Biochemist: The target is an Sm domain-containing protein from Tubulinosematidae.

Target sequence: MPATNIFESFINKEISVKTQDTMYYGKLISIDGYLNCILENSTIVFNNNELKEDVLFIKGASIDHISIK

Starting nanobody, numbered sequentially along the chain: QVQLQESGGGLVQPGGSLRLSCAASGRNFSGYAMSWFRQAPGKEREFVAVAISEGGPRFYADSVQGRFTVSRDDAKNTVYLQMNSLKPEDTAVYYCAIAKLSGGSLTVEYWGQGTQVTVSA

Co-folded model of the target and the binder:
Amino acid sequence: MPATNIFESFINKEISVKTQDTMYYGKLISIDGYLNCILENSTIVFNNNELKEDVLFIKGASIDHISIK
Amino acid sequence: QVQLQESGGGLVQPGGSLRLSCAASGRNFSGYAMSWFRQAPGKEREFVAVAISEGGPRFYADSVQGRFTVSRDDAKNTVYLQMNSLKPEDTAVYYCAIAKLSGGSLTVEYWGQGTQVTVSA
């Protein structure tokens, strides 16, 4: 089987990121070796609040799970 | 010599559950990510889930998020996939895969033999 880079299936895709109390939605632009993520055109959801950001940094240590569309 | 052996596949009705296991041997993989892919007939192999480390984050394909849970037991050199609320679309051969995280890339280095999961009424 050819080599497969799992993160390539996530790059430039709409993803969701779950941390302890917060969901993040946006396009994954980059992810580094510490799992720090940069999202573009993001929505941040916690409690009943929703916030939009053009560019968002998520610290890898805070991530519970990520899902790709 | 590295070997990955999947087990736990089978035939199940829609709405049912299965738990897959993949036991690795030949070396310790606690420093590696452990993952699952699947391939339905006539389709390309697709990513399902990965556990970066025993206590680290989990990544899922959107099609399985909320229904499947990946876990691992590094003492047993084993990765698991709990599959709940199974649908006919989940029918595929499921492969475990061991990957190395380096420099922002998560590259598969070892593939298992596959176990068949069939979801049919």

Structural biologist: All the structures and outcomes here are computed predictions, untested by experiment.

Biochemist: What does G104S, in the nanobody's CDR3, do?

Structural biologist: The glycine only grazes target F7, I31, D32 and G33. Serine is predicted to improve binding greatly, so this mutant becomes the incumbent. S104 rests against target D32, although framework D62 stops packing against target I68. The small side chain probably fills space that glycine leaves empty.

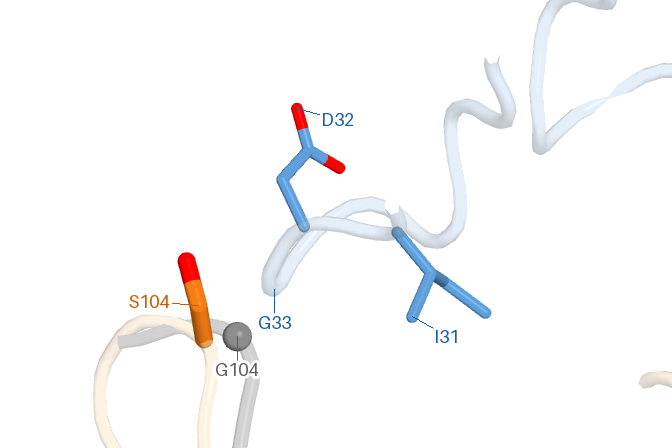
G104S beside target I31, D32 and G33, with the old side chain gray, the new one orange and target residues blue. In every panel, a dashed line is a polar contact in that particular model; the text follows the consensus of the predictions, so the two can differ.

Biochemist: In the same loop, L101 lies against target F7 and G33, and G103 forms a backbone hydrogen bond with that G33. How does L101F+G103Y fare?

Structural biologist: It gives a large predicted loss, with no reliable placement of the nanobody. The aromatic rings may crowd the loop, but I can't separate their effects.

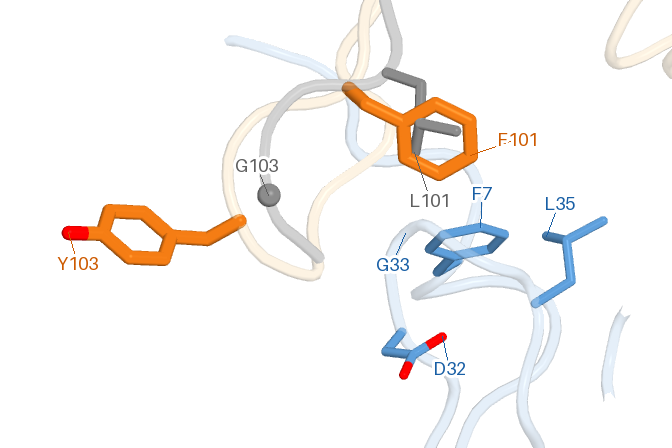
L101F+G103Y with target F7, D32, G33 and L35.

Biochemist: What about T107H, where the CDR3 threonine just brushes target T4 and N5?

Structural biologist: That is predicted to impair binding severely, and no convincing complex emerges. Threonine's slight contacts don't explain this. Its branched side chain might help keep the neighboring backbone extended.

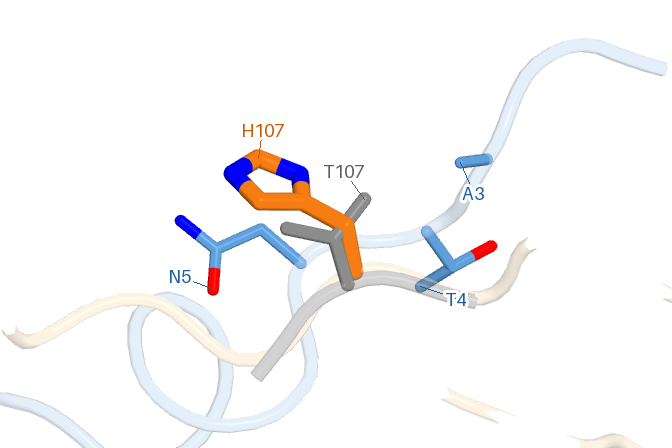
T107H near target A3, T4 and N5.

Biochemist: And L106H+T107G? Binder L106 packs against target I6 and F7, while its backbone hydrogen-bonds to target N5 and I6.

Structural biologist: The predicted loss is large, and the binding position becomes uncertain. Histidine puts a polar ring against hydrophobic residues, and glycine loosens the backbone, so either could be responsible.

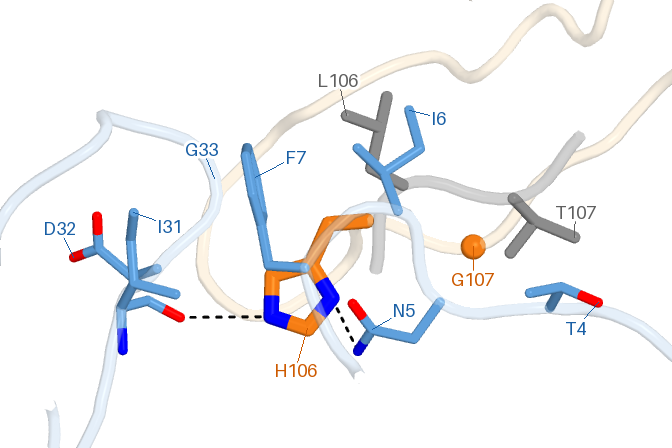
L106H+T107G among target residues including T4, N5, I6 and F7.

Biochemist: Suppose the only substitution is L101S, replacing the leucine next to target F7 and G33?

Structural biologist: It is predicted to impair binding sharply. The new contacts can't be assigned, but serine is probably too short and polar to cover the target's phenylalanine as leucine does.

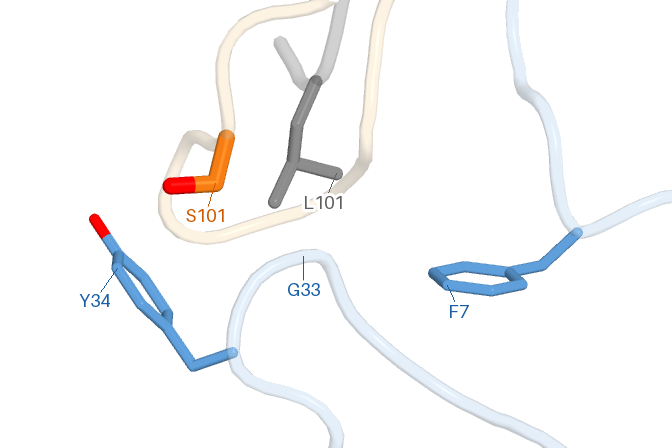
L101S with target F7, G33 and Y34.

Biochemist: P57 in CDR2 sits against target L35 and I63, and S105 in CDR3 hydrogen-bonds to target N5. What happens with P57E+S105G?

Structural biologist: A large predicted loss, without a trustworthy bound arrangement. Holding a charge against that hydrophobic patch is likely costly, and glycine also removes serine's hydroxyl.

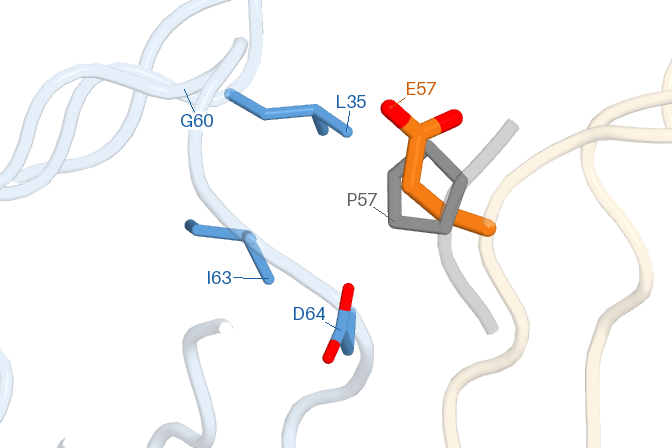
P57E beside target L35, G60, I63 and D64.

Biochemist: How about P57R alone, at that same contact with target L35 and I63?

Structural biologist: Arginine is predicted to impair binding heavily, leaving the interface undefined. With both charges faring poorly, I suspect the site prefers proline's compact, nonpolar ring and constrained backbone.

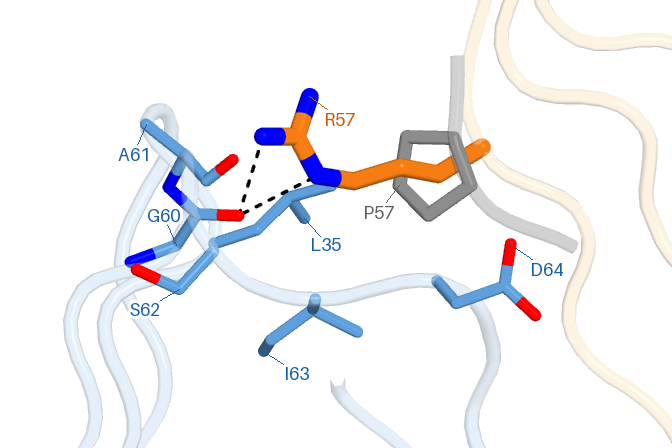
P57R facing target residues including L35, I63 and D64.

Biochemist: F59 in CDR2 contacts target F7, F10, I31 and I66. What comes of F59T+T107N, which also changes the threonine near target T4 and N5?

Structural biologist: The pair brings a large predicted loss and no dependable picture of the complex. A hydroxyl may suit that hydrophobic cluster badly, but binder position 107 is sensitive on its own, so the cause is unclear.

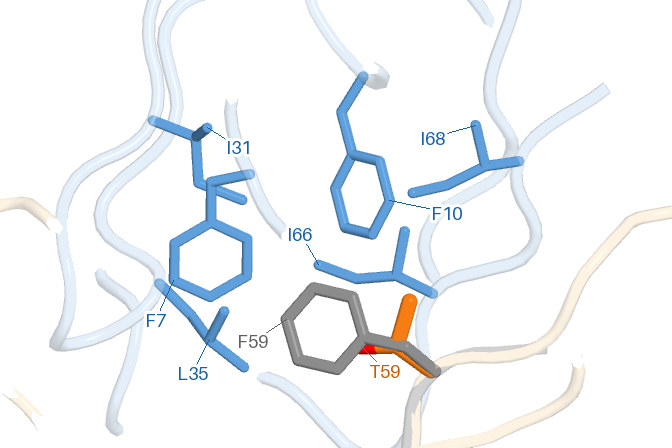
F59T amid target F7, F10, I31, L35, I66 and I68.

Biochemist: What does S104F+L106E do to CDR3, where the serine meets target D32 and the leucine meets target I6 and F7?

Structural biologist: It is predicted to impair binding greatly, and the nanobody finds no clear position. Glutamate would bring charge to a nonpolar surface, while phenylalanine may overfill the serine's space.

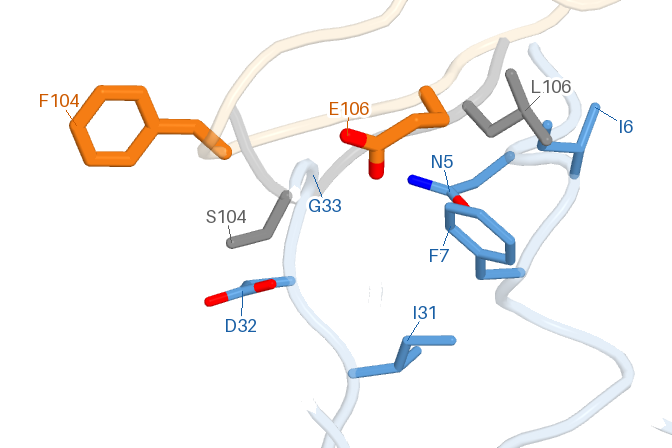
S104F+L106E with target residues including I6, F7 and D32.

Biochemist: And G55D+S105R? G55 in CDR2 has no persistent target contact, and binder S105 has its hydrogen bond to target N5.

Structural biologist: That is a predicted loss, though a more moderate one. D55 also stays off the target, and R105 leans on target N5 without the hydrogen bond. Losing that bond may matter, as might either new charge.

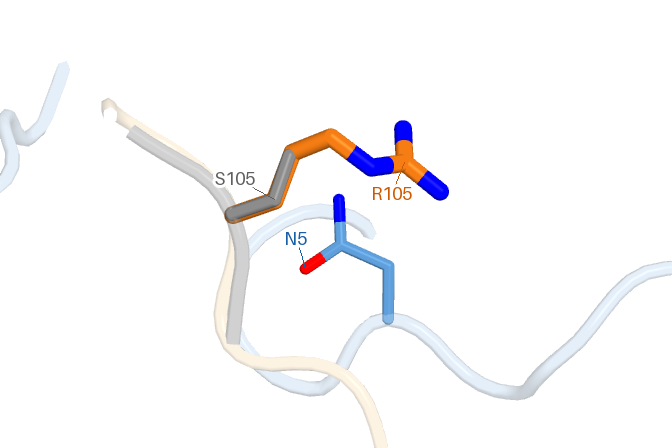
S105R next to target N5.

Biochemist: V108 in CDR3 packs against target T4 and I6, and its backbone pairs with that of T4. How does V108A compare?

Structural biologist: Alanine is predicted to impair binding strongly. The backbone hydrogen bond survives but the packing disappears, suggesting that valine's methyl groups provide important cover for this part of the target.

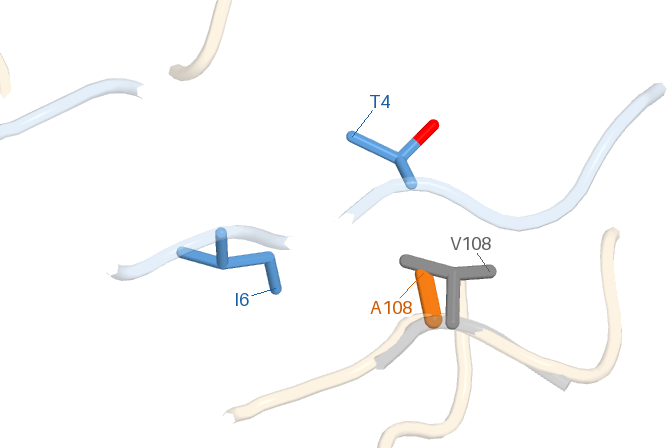
V108A beside target T4 and I6.

Biochemist: What about G103T+L106V, changing the glycine bonded to target G33 and the leucine on target I6 and F7?

Structural biologist: There is a large predicted loss, with the complex too uncertain to read. Threonine may resist a turn that glycine allows, or valine may lack leucine's reach.

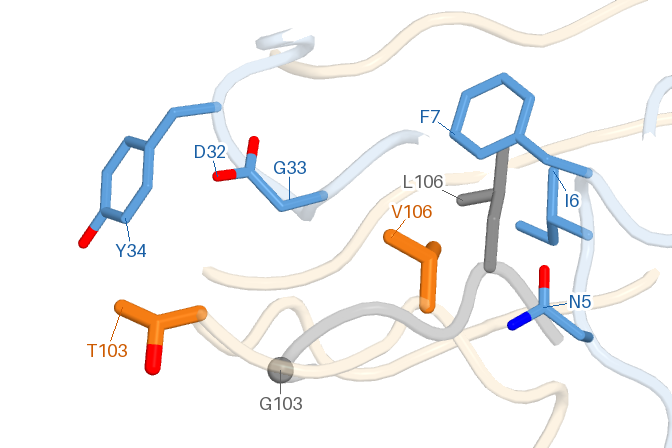
G103T+L106V near target residues including I6, F7 and G33.

Biochemist: F59V+S102G replaces the ring among target F7, F10, I31 and I66, plus a CDR3 serine with no lasting contact. What is the result?

Structural biologist: A predicted gain, and both substitutions join G104S in the incumbent. V59 nestles against target F10, I66 and I68, while G102 skims target G33. Valine may fit the hydrophobic cluster more comfortably, or glycine may relax CDR3. Neither can take the credit alone.

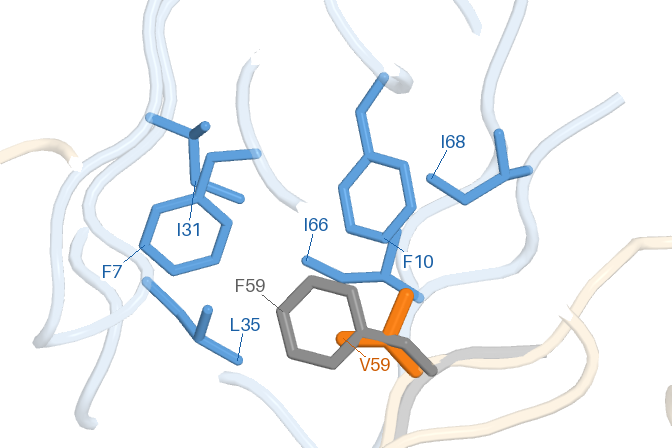
F59V amid target F7, F10, I31, L35, I66 and I68.

Biochemist: From there, what does V59A+V108L do? The first valine touches target F10, I66 and I68, the second target T4 and I6.

Structural biologist: It is predicted to impair binding severely. A59 hardly reaches target I66 and I68. L108 keeps valine's contacts, but framework F37 loses its own with target T4 and I6. Binder G103 also loses its bond to target G33, although binder L106 now touches that residue. Alanine probably leaves a cavity, and leucine may displace F37.

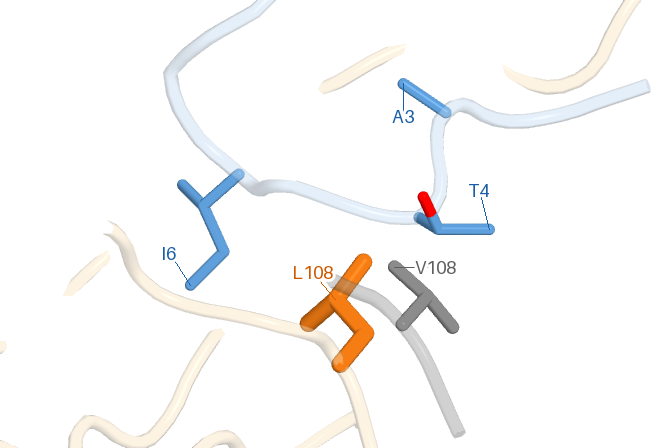
V108L with target A3, T4 and I6.

Biochemist: In the incumbent, G102 lightly touches target G33, and S105 now only grazes target N5 and F7. How about G102F+S105N?

Structural biologist: The mutant shows a large predicted loss. N105 packs against target N5 and hydrogen-bonds to it, but F102 has no stable contact, and the backbone bond from binder G103 to target G33 is gone. A distorted loop may outweigh the added polar contact.

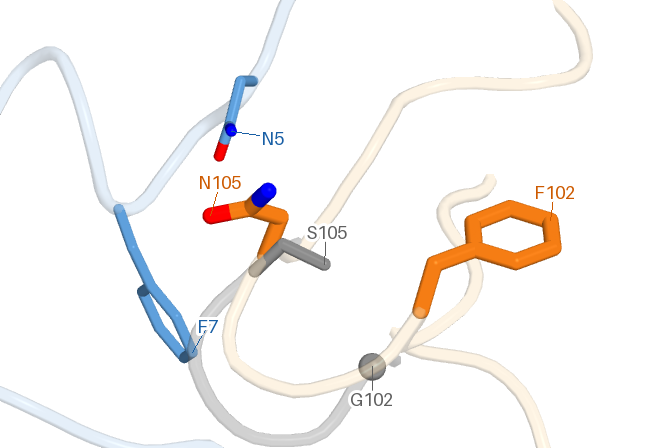
G102F+S105N with target N5 and F7.

Biochemist: In CDR2, I52 lies against target F7 and L35, and P57 against target L35 and I63. What follows from I52T+P57V?

Structural biologist: Together they are predicted to impair binding greatly. T52 keeps target L35 but loses F7, whereas V57 retains proline's partners. Reduced hydrophobic cover or a looser backbone could each account for it.

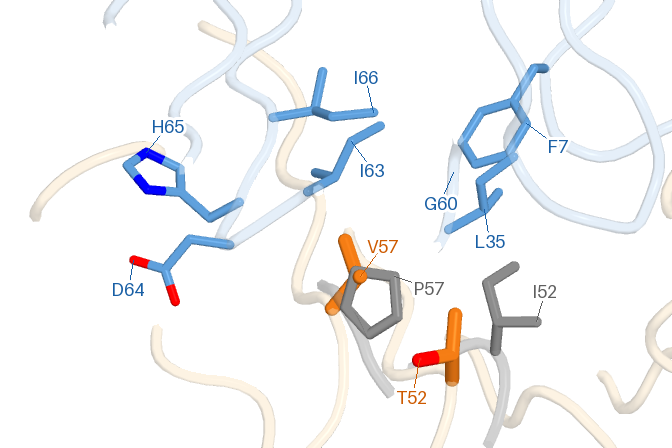
I52T+P57V among target residues including F7, L35 and I63.

Biochemist: And N28S+R58P? N28 in CDR1 makes no consistent contact, while R58 in CDR2 shares a backbone hydrogen bond with target I66.

Structural biologist: This mutant is predicted to improve binding and becomes the incumbent. S28 stays off the target. P58 keeps the bond and adds packing against target H65, while binder P57 gains target D64 and binder V59 gains target L35. Consecutive prolines plausibly hold CDR2 in a shape that matches the target's strand.

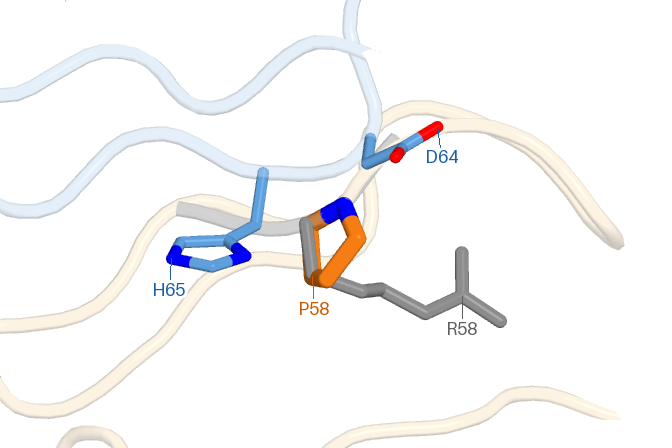
R58P beside target D64 and H65.

Biochemist: What does S28N do, restoring asparagine where the serine has no regular target partner?

Structural biologist: Predicted binding is essentially unchanged, so the incumbent keeps S28. Asparagine finds no steady partner either, which points to R58P as the source of the preceding gain.

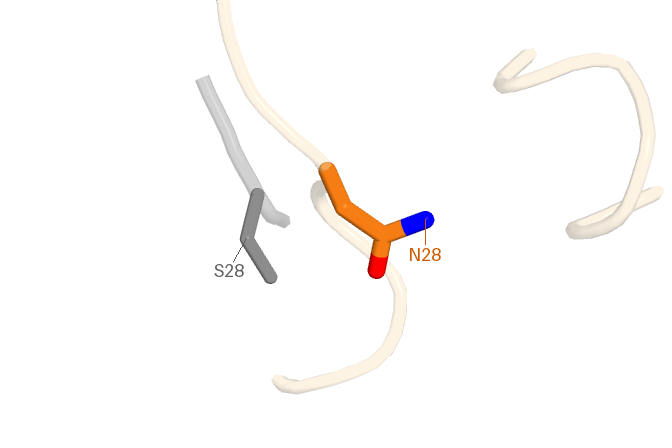
S28N, with no target residue close enough to be drawn.

Biochemist: Which design is best overall?

Structural biologist: The one carrying N28S+R58P+F59V+S102G+G104S, a large predicted gain over the start, with a confidently modelled interface.

Its sequence: QVQLQESGGGLVQPGGSLRLSCAASGRSFSGYAMSWFRQAPGKEREFVAVAISEGGPPVYADSVQGRFTVSRDDAKNTVYLQMNSLKPEDTAVYYCAIAKLGGSSLTVEYWGQGTQVTVSA

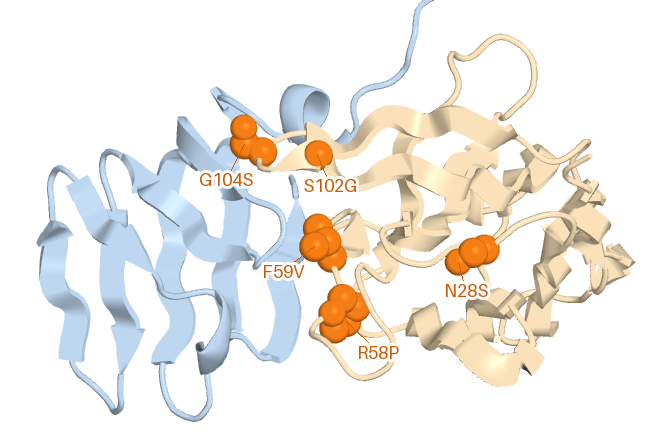
The whole final complex, with the target pale blue, the binder pale orange and side chains that differ from the start as orange spheres.

Biochemist: So what does this target want from a binder?

Structural biologist: The predictions favor backbone pairing supported by closely fitted hydrophobic side chains. Binder P58, Y60 and D62 hydrogen-bond to the target strand at I66 and I68. Around them, the preferred binder residues are proline at 57 and 58, valine at 59 and isoleucine at 52, which together cover target F7, F10, L35 and that strand.

In CDR3, the predictions favor leucine at 101 and 106 against target F7, and valine at 108 against target T4 and I6, with framework F37 and F47 also covering that I6. The loop does best with glycine at 102 and 103 near target G33, serine at 104 against target D32, and its own S105 and T107 retained.

They argue against charge at binder position 57, shrinking 101 or 108, and histidine at 107. Polar residues at 52, 59 or 106, alanine at 59 and aromatic bulk from 102 to 104 also look unfavorable, though that evidence comes only from paired substitutions.